# Designing a minibinder for a DUF2283 protein

The target is a DUF2283 domain-containing protein from Planctomicrobium piriforme, possibly just one domain of it: MNFDRASGQMVANDIDGNEYILDWVETIRQDDHPGKLLKASSIVIFRDSMGRVIGVELIEPDVFALCESGRTIYFTSGDNPSAWM

The starting design is a 93-residue minibinder: SANRAVVMAPTKQKDKDDPDKLEKFLAIDVAGGLFVGEVISEDDPPVVRLDNGLDELVSALRSVGVEVELLSDTDDESVYRFTANGVTITLRQ

The two are predicted to dock like this:
Amino acid sequence: MNFDRASGQMVANDIDGNEYILDWVETIRQDDHPGKLLKASSIVIFRDSMGRVIGVELIEPDVFALCESGRTIYFTSGDNPSAWM
Amino acid sequence: SANRAVVMAPTKQKDKDDPDKLEKFLAIDVAGGLFVGEVISEDDPPVVRLDNGLDELVSALRSVGVEVELLSDTDDESVYRFTANGVTITLRQ
């Protein structure tokens, strides 16, 4: 079963100066496997300003890639989720 | 055409046990629910494994008009397949 633990809003810019305001949540995945100890894992899920889930990969603590386009974006303000990625 | 009630976002995150490896995931947002599975095969169609919530995901997809085909349902494994937004996905739990 999935549930949210942490959440925030990240502001990042790409090299061209475009600004991205991304809402994120840390979603906890529980591994419900019979006969085994439950294993929890987390993944950070991002949403754009329209609320659409988007793929974001952590490159370095302040550097991310948008998975669909491959664009690199750089953290500038807000809540940086890198510690949970 | 596109079904905007289904949003799928592939993503990557470092493996908790091996930080030099990236795990691939698919996030599926449908009918007010968020479902996350691990991409275990990138064949065509890709295979996404859910640790839990497969029945709920199938119900959510059907509730927004997506046809979901049952491929296998055994004591050990359930397998479904669907197509949305031009992408076909095999779901396994």
């Amino acid at each position: 079963m999935n549930f949210d633990r942490a959440s925030g809003q990240m502001v990042a810019n790409d090299i061209d100066g475009n600004e991205y305001i991304l809402d994120w949540v840390e979603t906890i995945r529980q591994d419900d496997h019979p006969g085994k100890l439950l294993k929890a894992s987390s993944i950070v899920i991002f949403r754009d300003s329209m609320g659409r889930v988007i793929g974001v990969e952590l490159i370095e603590p302040d550097v991310f890639a948008l998975c669909e386009s491959g664009r690199t974006i750089y953290f500038t303000s807000g809540d940086n989720p890198s510690a949970w990625m | 055409s596109a079904n905007r009630a289904v949003v799928m976002a592939p993503t990557k995150q470092k493996d908790k046990d091996d930080p030099d490896k990236l795990e691939k995931f698919l996030a599926i947002d449908v009918a007010g629910g968020l479902f996350v599975g691990e991409v275990i095969s990138e064949d065509d169609p890709p295979v996404v494994r859910l640790d839990n919530g497969l029945d709920e995901l199938v119900s959510a997809l059907r509730s927004v008009g997506v046809e979901v085909e049952l491929l296998s349902d055994t004591d050990d494994e359930s397998v479904y397949r669907f197509t949305a937004n031009g992408v076909t996905i095999t779901l396994r739990q």

The site lies mostly on target strands. It combines the hydrophobic I43, I45 and V53 with the charged R29, R47 and E57, and with backbone groups available for hydrogen bonding. The binder meets it mainly through its first three strands.

Nothing here is measured experimentally; all structures and binding effects are computational predictions. Each round mutates the current lead, initially the starting design, and is judged against it.

## Round 1

Problem: With A9Q, is the binder predicted to become less sticky toward the target?

Solution: Yes, far less sticky. On the binder's first strand, A9 rests against target V53 and I54. With glutamine there, no reliable pose emerges. A spot that suits a methyl group probably cannot accommodate a long polar side chain. The mutation is discarded.

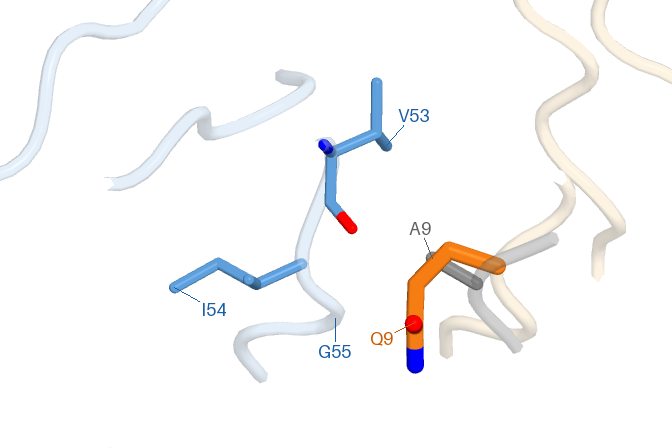
A9Q near target V53, I54 and G55, with the old side chain gray, the new one orange and target residues blue. Throughout, dashed lines are the polar contacts of just the one model drawn; a bond that most other predictions lack is treated as absent in the text.

## Round 2

Problem: Summarise the predicted binding consequence of A9T with D51E.

Solution: Greatly reduced binding. In the lead, A9 touches target V53 and I54, while binder loop residue D51 forms a salt bridge with target R29. The variant has no dependable pose. Threonine's branch may crowd position 9, but the mutations cannot be judged separately, and neither is kept.

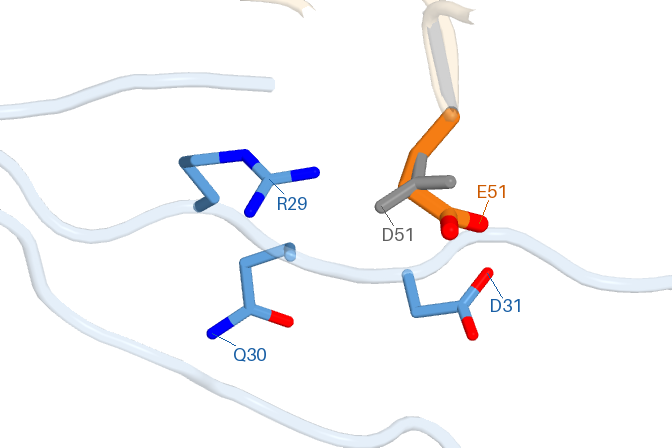
D51E near target R29, Q30 and D31.

## Round 3

Problem: How would you characterise the modelled impact of L50F with D51E on the bound state?

Solution: The bound state is predicted to be stabilised. Binder D51 pairs with target R29 but also presses against the like-charged target D31. The longer E51 keeps the salt bridge and, in this model, clears D31, which may ease repulsion. Position 50, on the binder's fourth strand, makes no lasting target contact as either residue.

Neither mutation alone can claim the gain, though glutamate's acceptability here points to A9T as the likelier problem in round 2. Both enter the current lead.

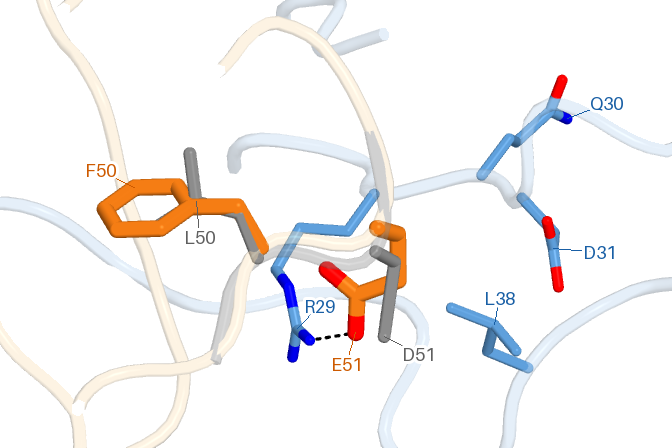
L50F and D51E near target R29, Q30, D31 and L38.

## Round 4

Problem: Is P10V expected to be deleterious to binding?

Solution: No, it is predicted to be advantageous. Proline and valine alike only graze target G55 and C67, so contacts do not explain the gain. Valine favors strands and has the backbone NH that proline lacks, so it may steady the binder's first strand. P10V is carried forward.

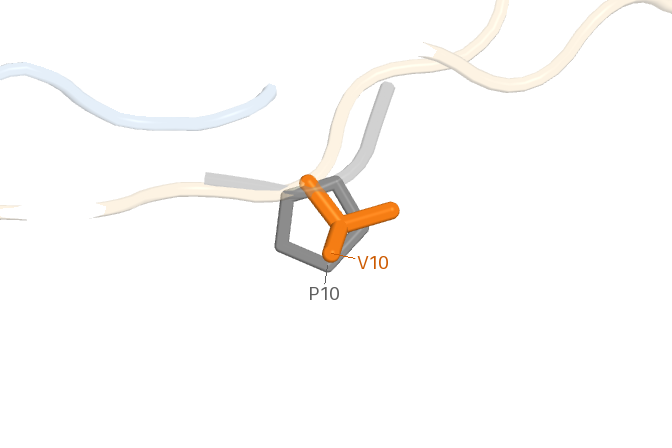
P10V, with no target residue close enough to be drawn.

## Round 5

Problem: Label D29E as a gain, loss or neutral for predicted binding.

Solution: Loss. On the binder's second strand, D29 forms a salt bridge with target R47 and touches target V53. Glutamate keeps both interactions, but binder V7 loses its contact with V53. The extra methylene may disturb the neighboring fit even though the charge is preserved. The lead retains D29.

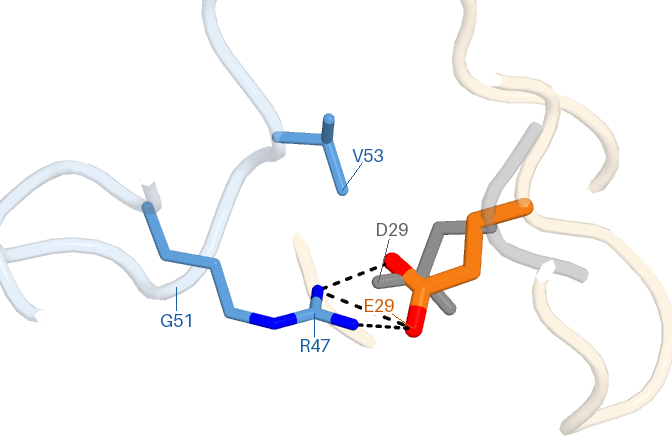
Binder D29E near target R47, G51 and V53.

## Round 6

Problem: Do V7N and F25M together make the binder less sticky in the model?

Solution: No, it is predicted to be about equally sticky. On the binder's first strand, V7 simply leans on target V53, whereas N7 also touches target R52 and hydrogen-bonds to the V53 backbone. On the second strand, M25 contacts target I43 as F25 does.

However, binder Q13 loses its hydrogen bond to the target V44 backbone and its packing with M85. Gains and losses may cancel, and the lead is unchanged.

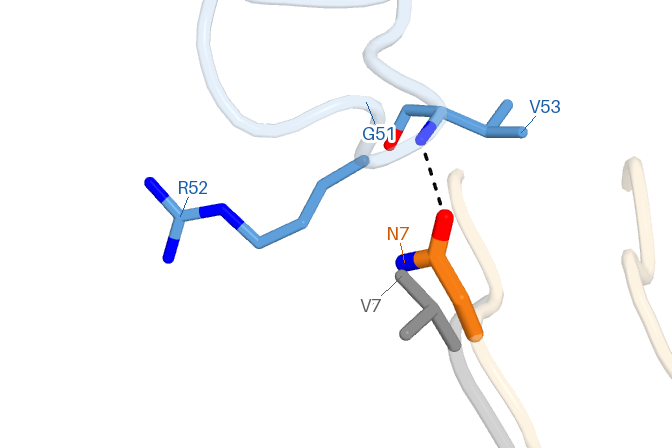
V7N near target G51, R52 and V53.

## Round 7

Problem: Summarise the computed consequence of D29Q for binding.

Solution: Sharply reduced binding. Glutamine lacks the charge that lets binder D29 form a salt bridge with target R47, and the complex no longer settles convincingly. Since the similarly sized glutamate does less harm, the negative charge appears important. D29 stays.

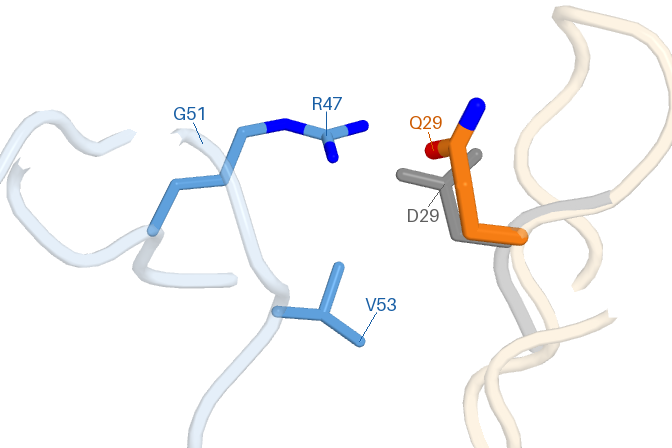
Binder D29Q near target R47, G51 and V53.

## Round 8

Problem: What impact are D29L and V36A predicted to have on the bound state?

Solution: It is strongly destabilised. Leucine removes the binder's charge partner for target R47. On the binder's third strand, alanine shortens V36, which covers target I43 and I45. No trustworthy pose results. Lost charge pairing, lost hydrophobic packing or both could be responsible, and the pair is dropped.

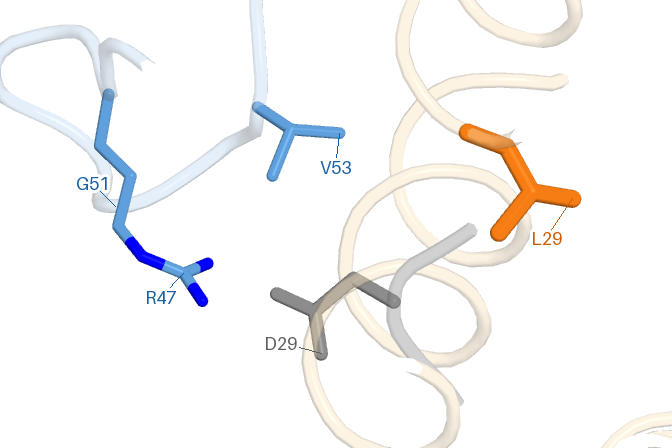
Binder D29L near target R47, G51 and V53.

## Round 9

Problem: Is V7N on its own deleterious to predicted binding?

Solution: No, it is advantageous. Binder position 7 trades packing on target V53 for contact with target R52 and a hydrogen bond to the V53 backbone. Asparagine's amide can engage that backbone in a way valine's hydrocarbon side chain cannot. The result also suggests that F25M offsets this benefit in round 6. V7N joins the current lead.

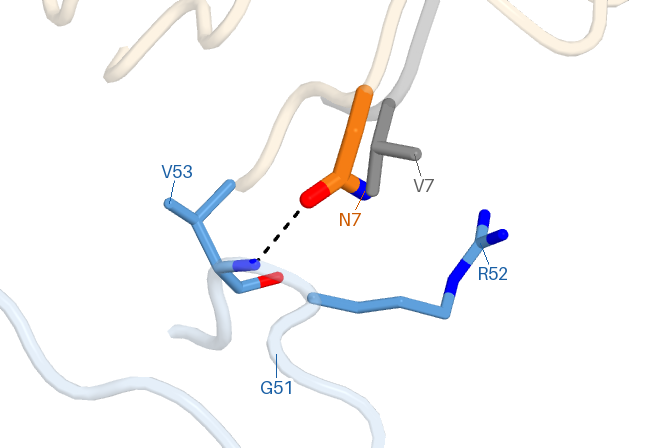
V7N beside target G51, R52 and V53.

## Round 10

Problem: Is A9L with F25H a predicted gain, loss or neutral change?

Solution: A large loss, with no credible pose. Leucine enlarges binder A9 against target V53 and I54, while histidine puts a more polar ring where binder F25 lies on target R29 and I43. Either could hurt, but leucine, glutamine and threonine have all now accompanied heavy losses at position 9, suggesting limited room. Neither mutation is kept.

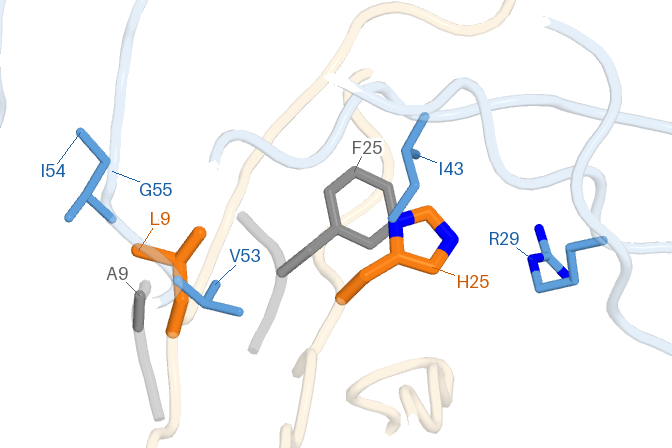
A9L and F25H near target R29, I43, V53, I54 and G55.

## Round 11

Problem: With N7V and T90I, should we expect a less sticky binder?

Solution: Yes, it is predicted to be less sticky. Binder V7 regains packing on target V53 but gives up the backbone hydrogen bond and the contact with target R52. Position 90, on the binder's seventh strand, has no persistent target contact before or after. The reversal agrees with round 9, although T90I may contribute. The lead keeps N7 and T90.

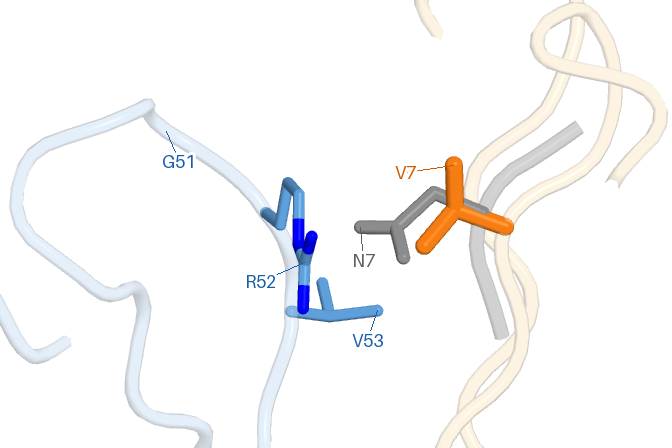
N7V near target G51, R52 and V53.

## Round 12

Problem: Summarise how K16R with A27R affects modelled binding.

Solution: Binding is predicted to fall steeply. Binder loop residue K16 hydrogen-bonds to the backbone of target W84 and M85, and A27, on the second strand, sits against target I45. The variant yields no reliable pose. A bulky charge on that hydrophobic surface is the more obvious suspect, but K16R cannot be cleared. Both are discarded.

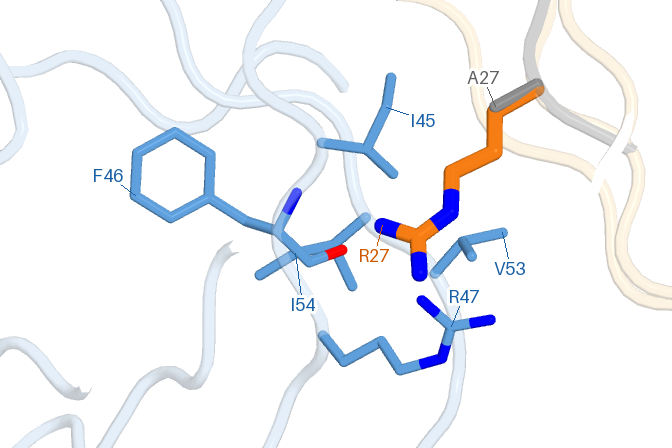
A27R near target I45, F46, R47, V53 and I54.

## Round 13

Problem: How would you characterise the computed bound state after Q13R with D29E?

Solution: It is greatly destabilised. On the binder's first strand, Q13 hydrogen-bonds to the backbone of target S42 and V44 and nestles against I43 and M85. Arginine retains only the S42 bond. Binder E29 still pairs with target R47 and adds contact with V53.

Binder K12 gains a salt bridge with target E57, but binder F25, A27 and V36 lose packing on target R29, I45 and I43, respectively. D29E is already unfavorable in round 5, and arginine plausibly compounds the damage. The lead stands.

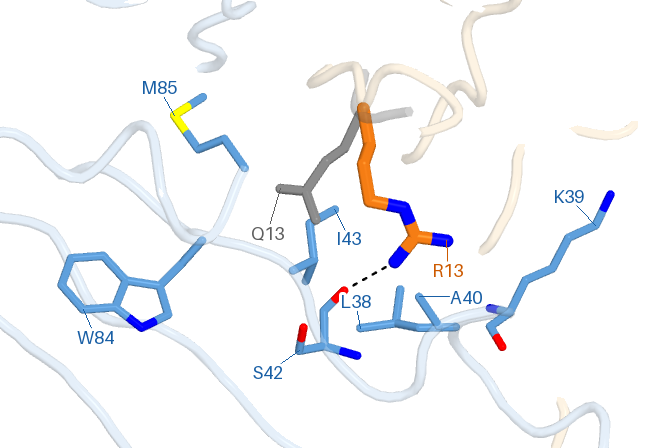
Q13R near target S42, I43, W84 and M85.

## Round 14

Problem: Does the model find A27F deleterious to binding?

Solution: Yes, severely so. Where binder A27 touches only target I45, phenylalanine also reaches I43 and V53. But the pose shifts: binder Q13 loses its bond to the target S42 backbone, and binder F25 and V36 come away from target R29 and I43, respectively. The ring seems to act as a wedge, gaining local contact at its neighbors' expense. A27 stays.

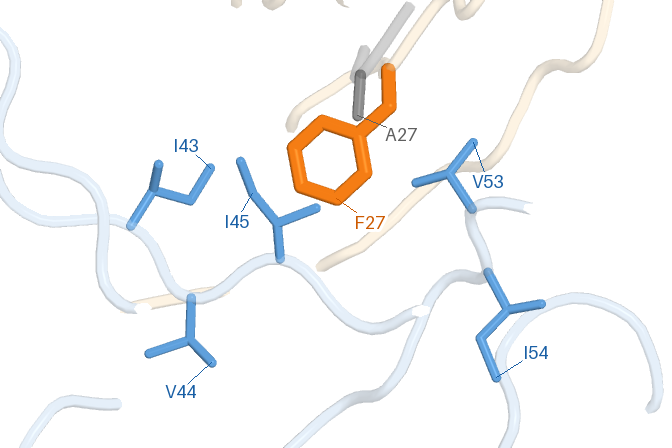
A27F near target I43, I45 and V53.

## Round 15

Problem: Classify F25E as a predicted gain, loss or neutral change in binding.

Solution: Loss. Binder F25 lies against target R29 and I43. Glutamate still touches I43 and forms a salt bridge with R29, while binder E51 and N52 lose their packing on target D31 and M1, respectively. The new charge pair apparently cannot replace a broad ring suited to both arginine and isoleucine. F25 is retained.

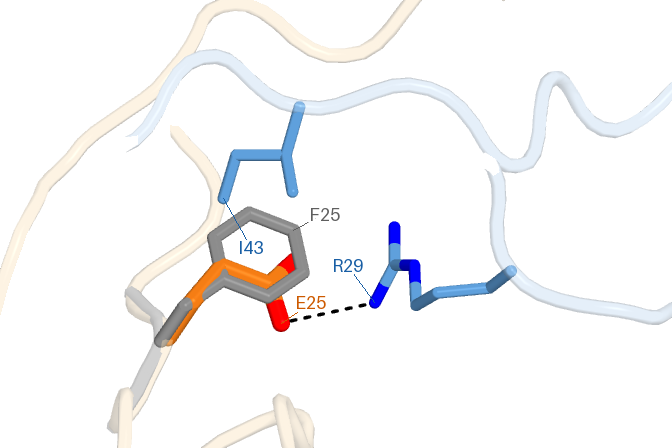
F25E near target R29 and I43.

## Round 16

Problem: Is the Q13L binder predicted to be less sticky toward the target?

Solution: Yes, much less sticky. Leucine keeps binder Q13's contact with target M85 but loses the I43 packing and the hydrogen bonds to the S42 and V44 backbone. Binder T11 and V36 also lose packing on target G55 and I43, respectively. With the arginine result, this suggests that glutamine's amide, both donor and acceptor, helps position the binder. Q13 stays.

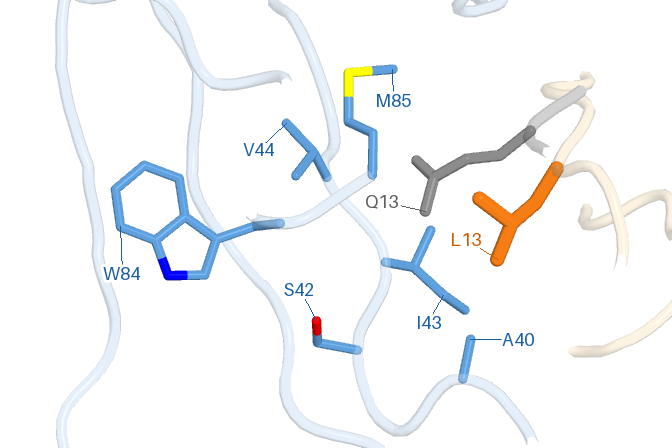
Q13L near target S42, I43, V44 and M85.

## What this target wants

The best design is the lead from round 9: SANRAVNMAVTKQKDKDDPDKLEKFLAIDVAGGLFVGEVISEDDPPVVRFENGLDELVSALRSVGVEVELLSDTDDESVYRFTANGVTITLRQ

It carries V7N, P10V, L50F and D51E, has a confidently modelled interface, and is predicted to bind far better than the starting design.

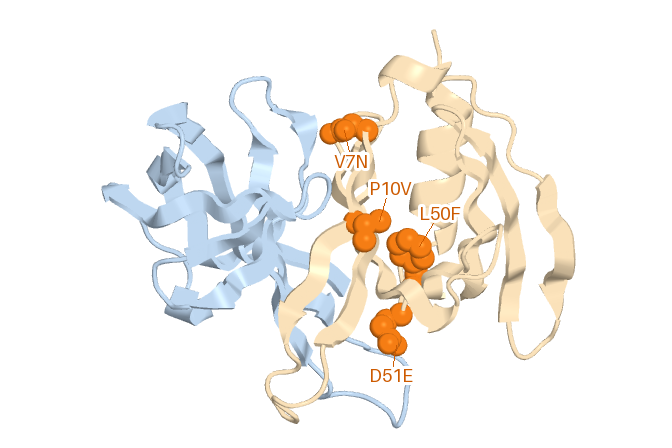
The final complex, with the target pale blue, the binder pale orange and side chains that differ from the start as orange spheres.

The predictions favor a binder that engages the target's backbone. Binder N7 bonds to target V53, T11 to V56, Q13 to S42 and V44, K16 to W84 and M85, and N52 to M1 and Q30. Amide side chains are preferred at positions 7 and 13, and valine beats proline at 10.

They also favor a close hydrophobic fit: small alanines at binder positions 9 and 27, and phenylalanine at 25 against target R29 and I43. Binder L34 and V36 complete the cover over target I45 and I43.

Binder position 29 does best with aspartate, a short acid facing target R47. F50 and E51 help as a pair, but the reason is uncertain, since E51 in the final model lies near target D31 again and lacks the R29 salt bridge.

The changes to avoid, by these predictions, are enlarging binder positions 9 or 27, neutralising or lengthening D29, replacing the Q13 amide, and trading the F25 ring for a charge.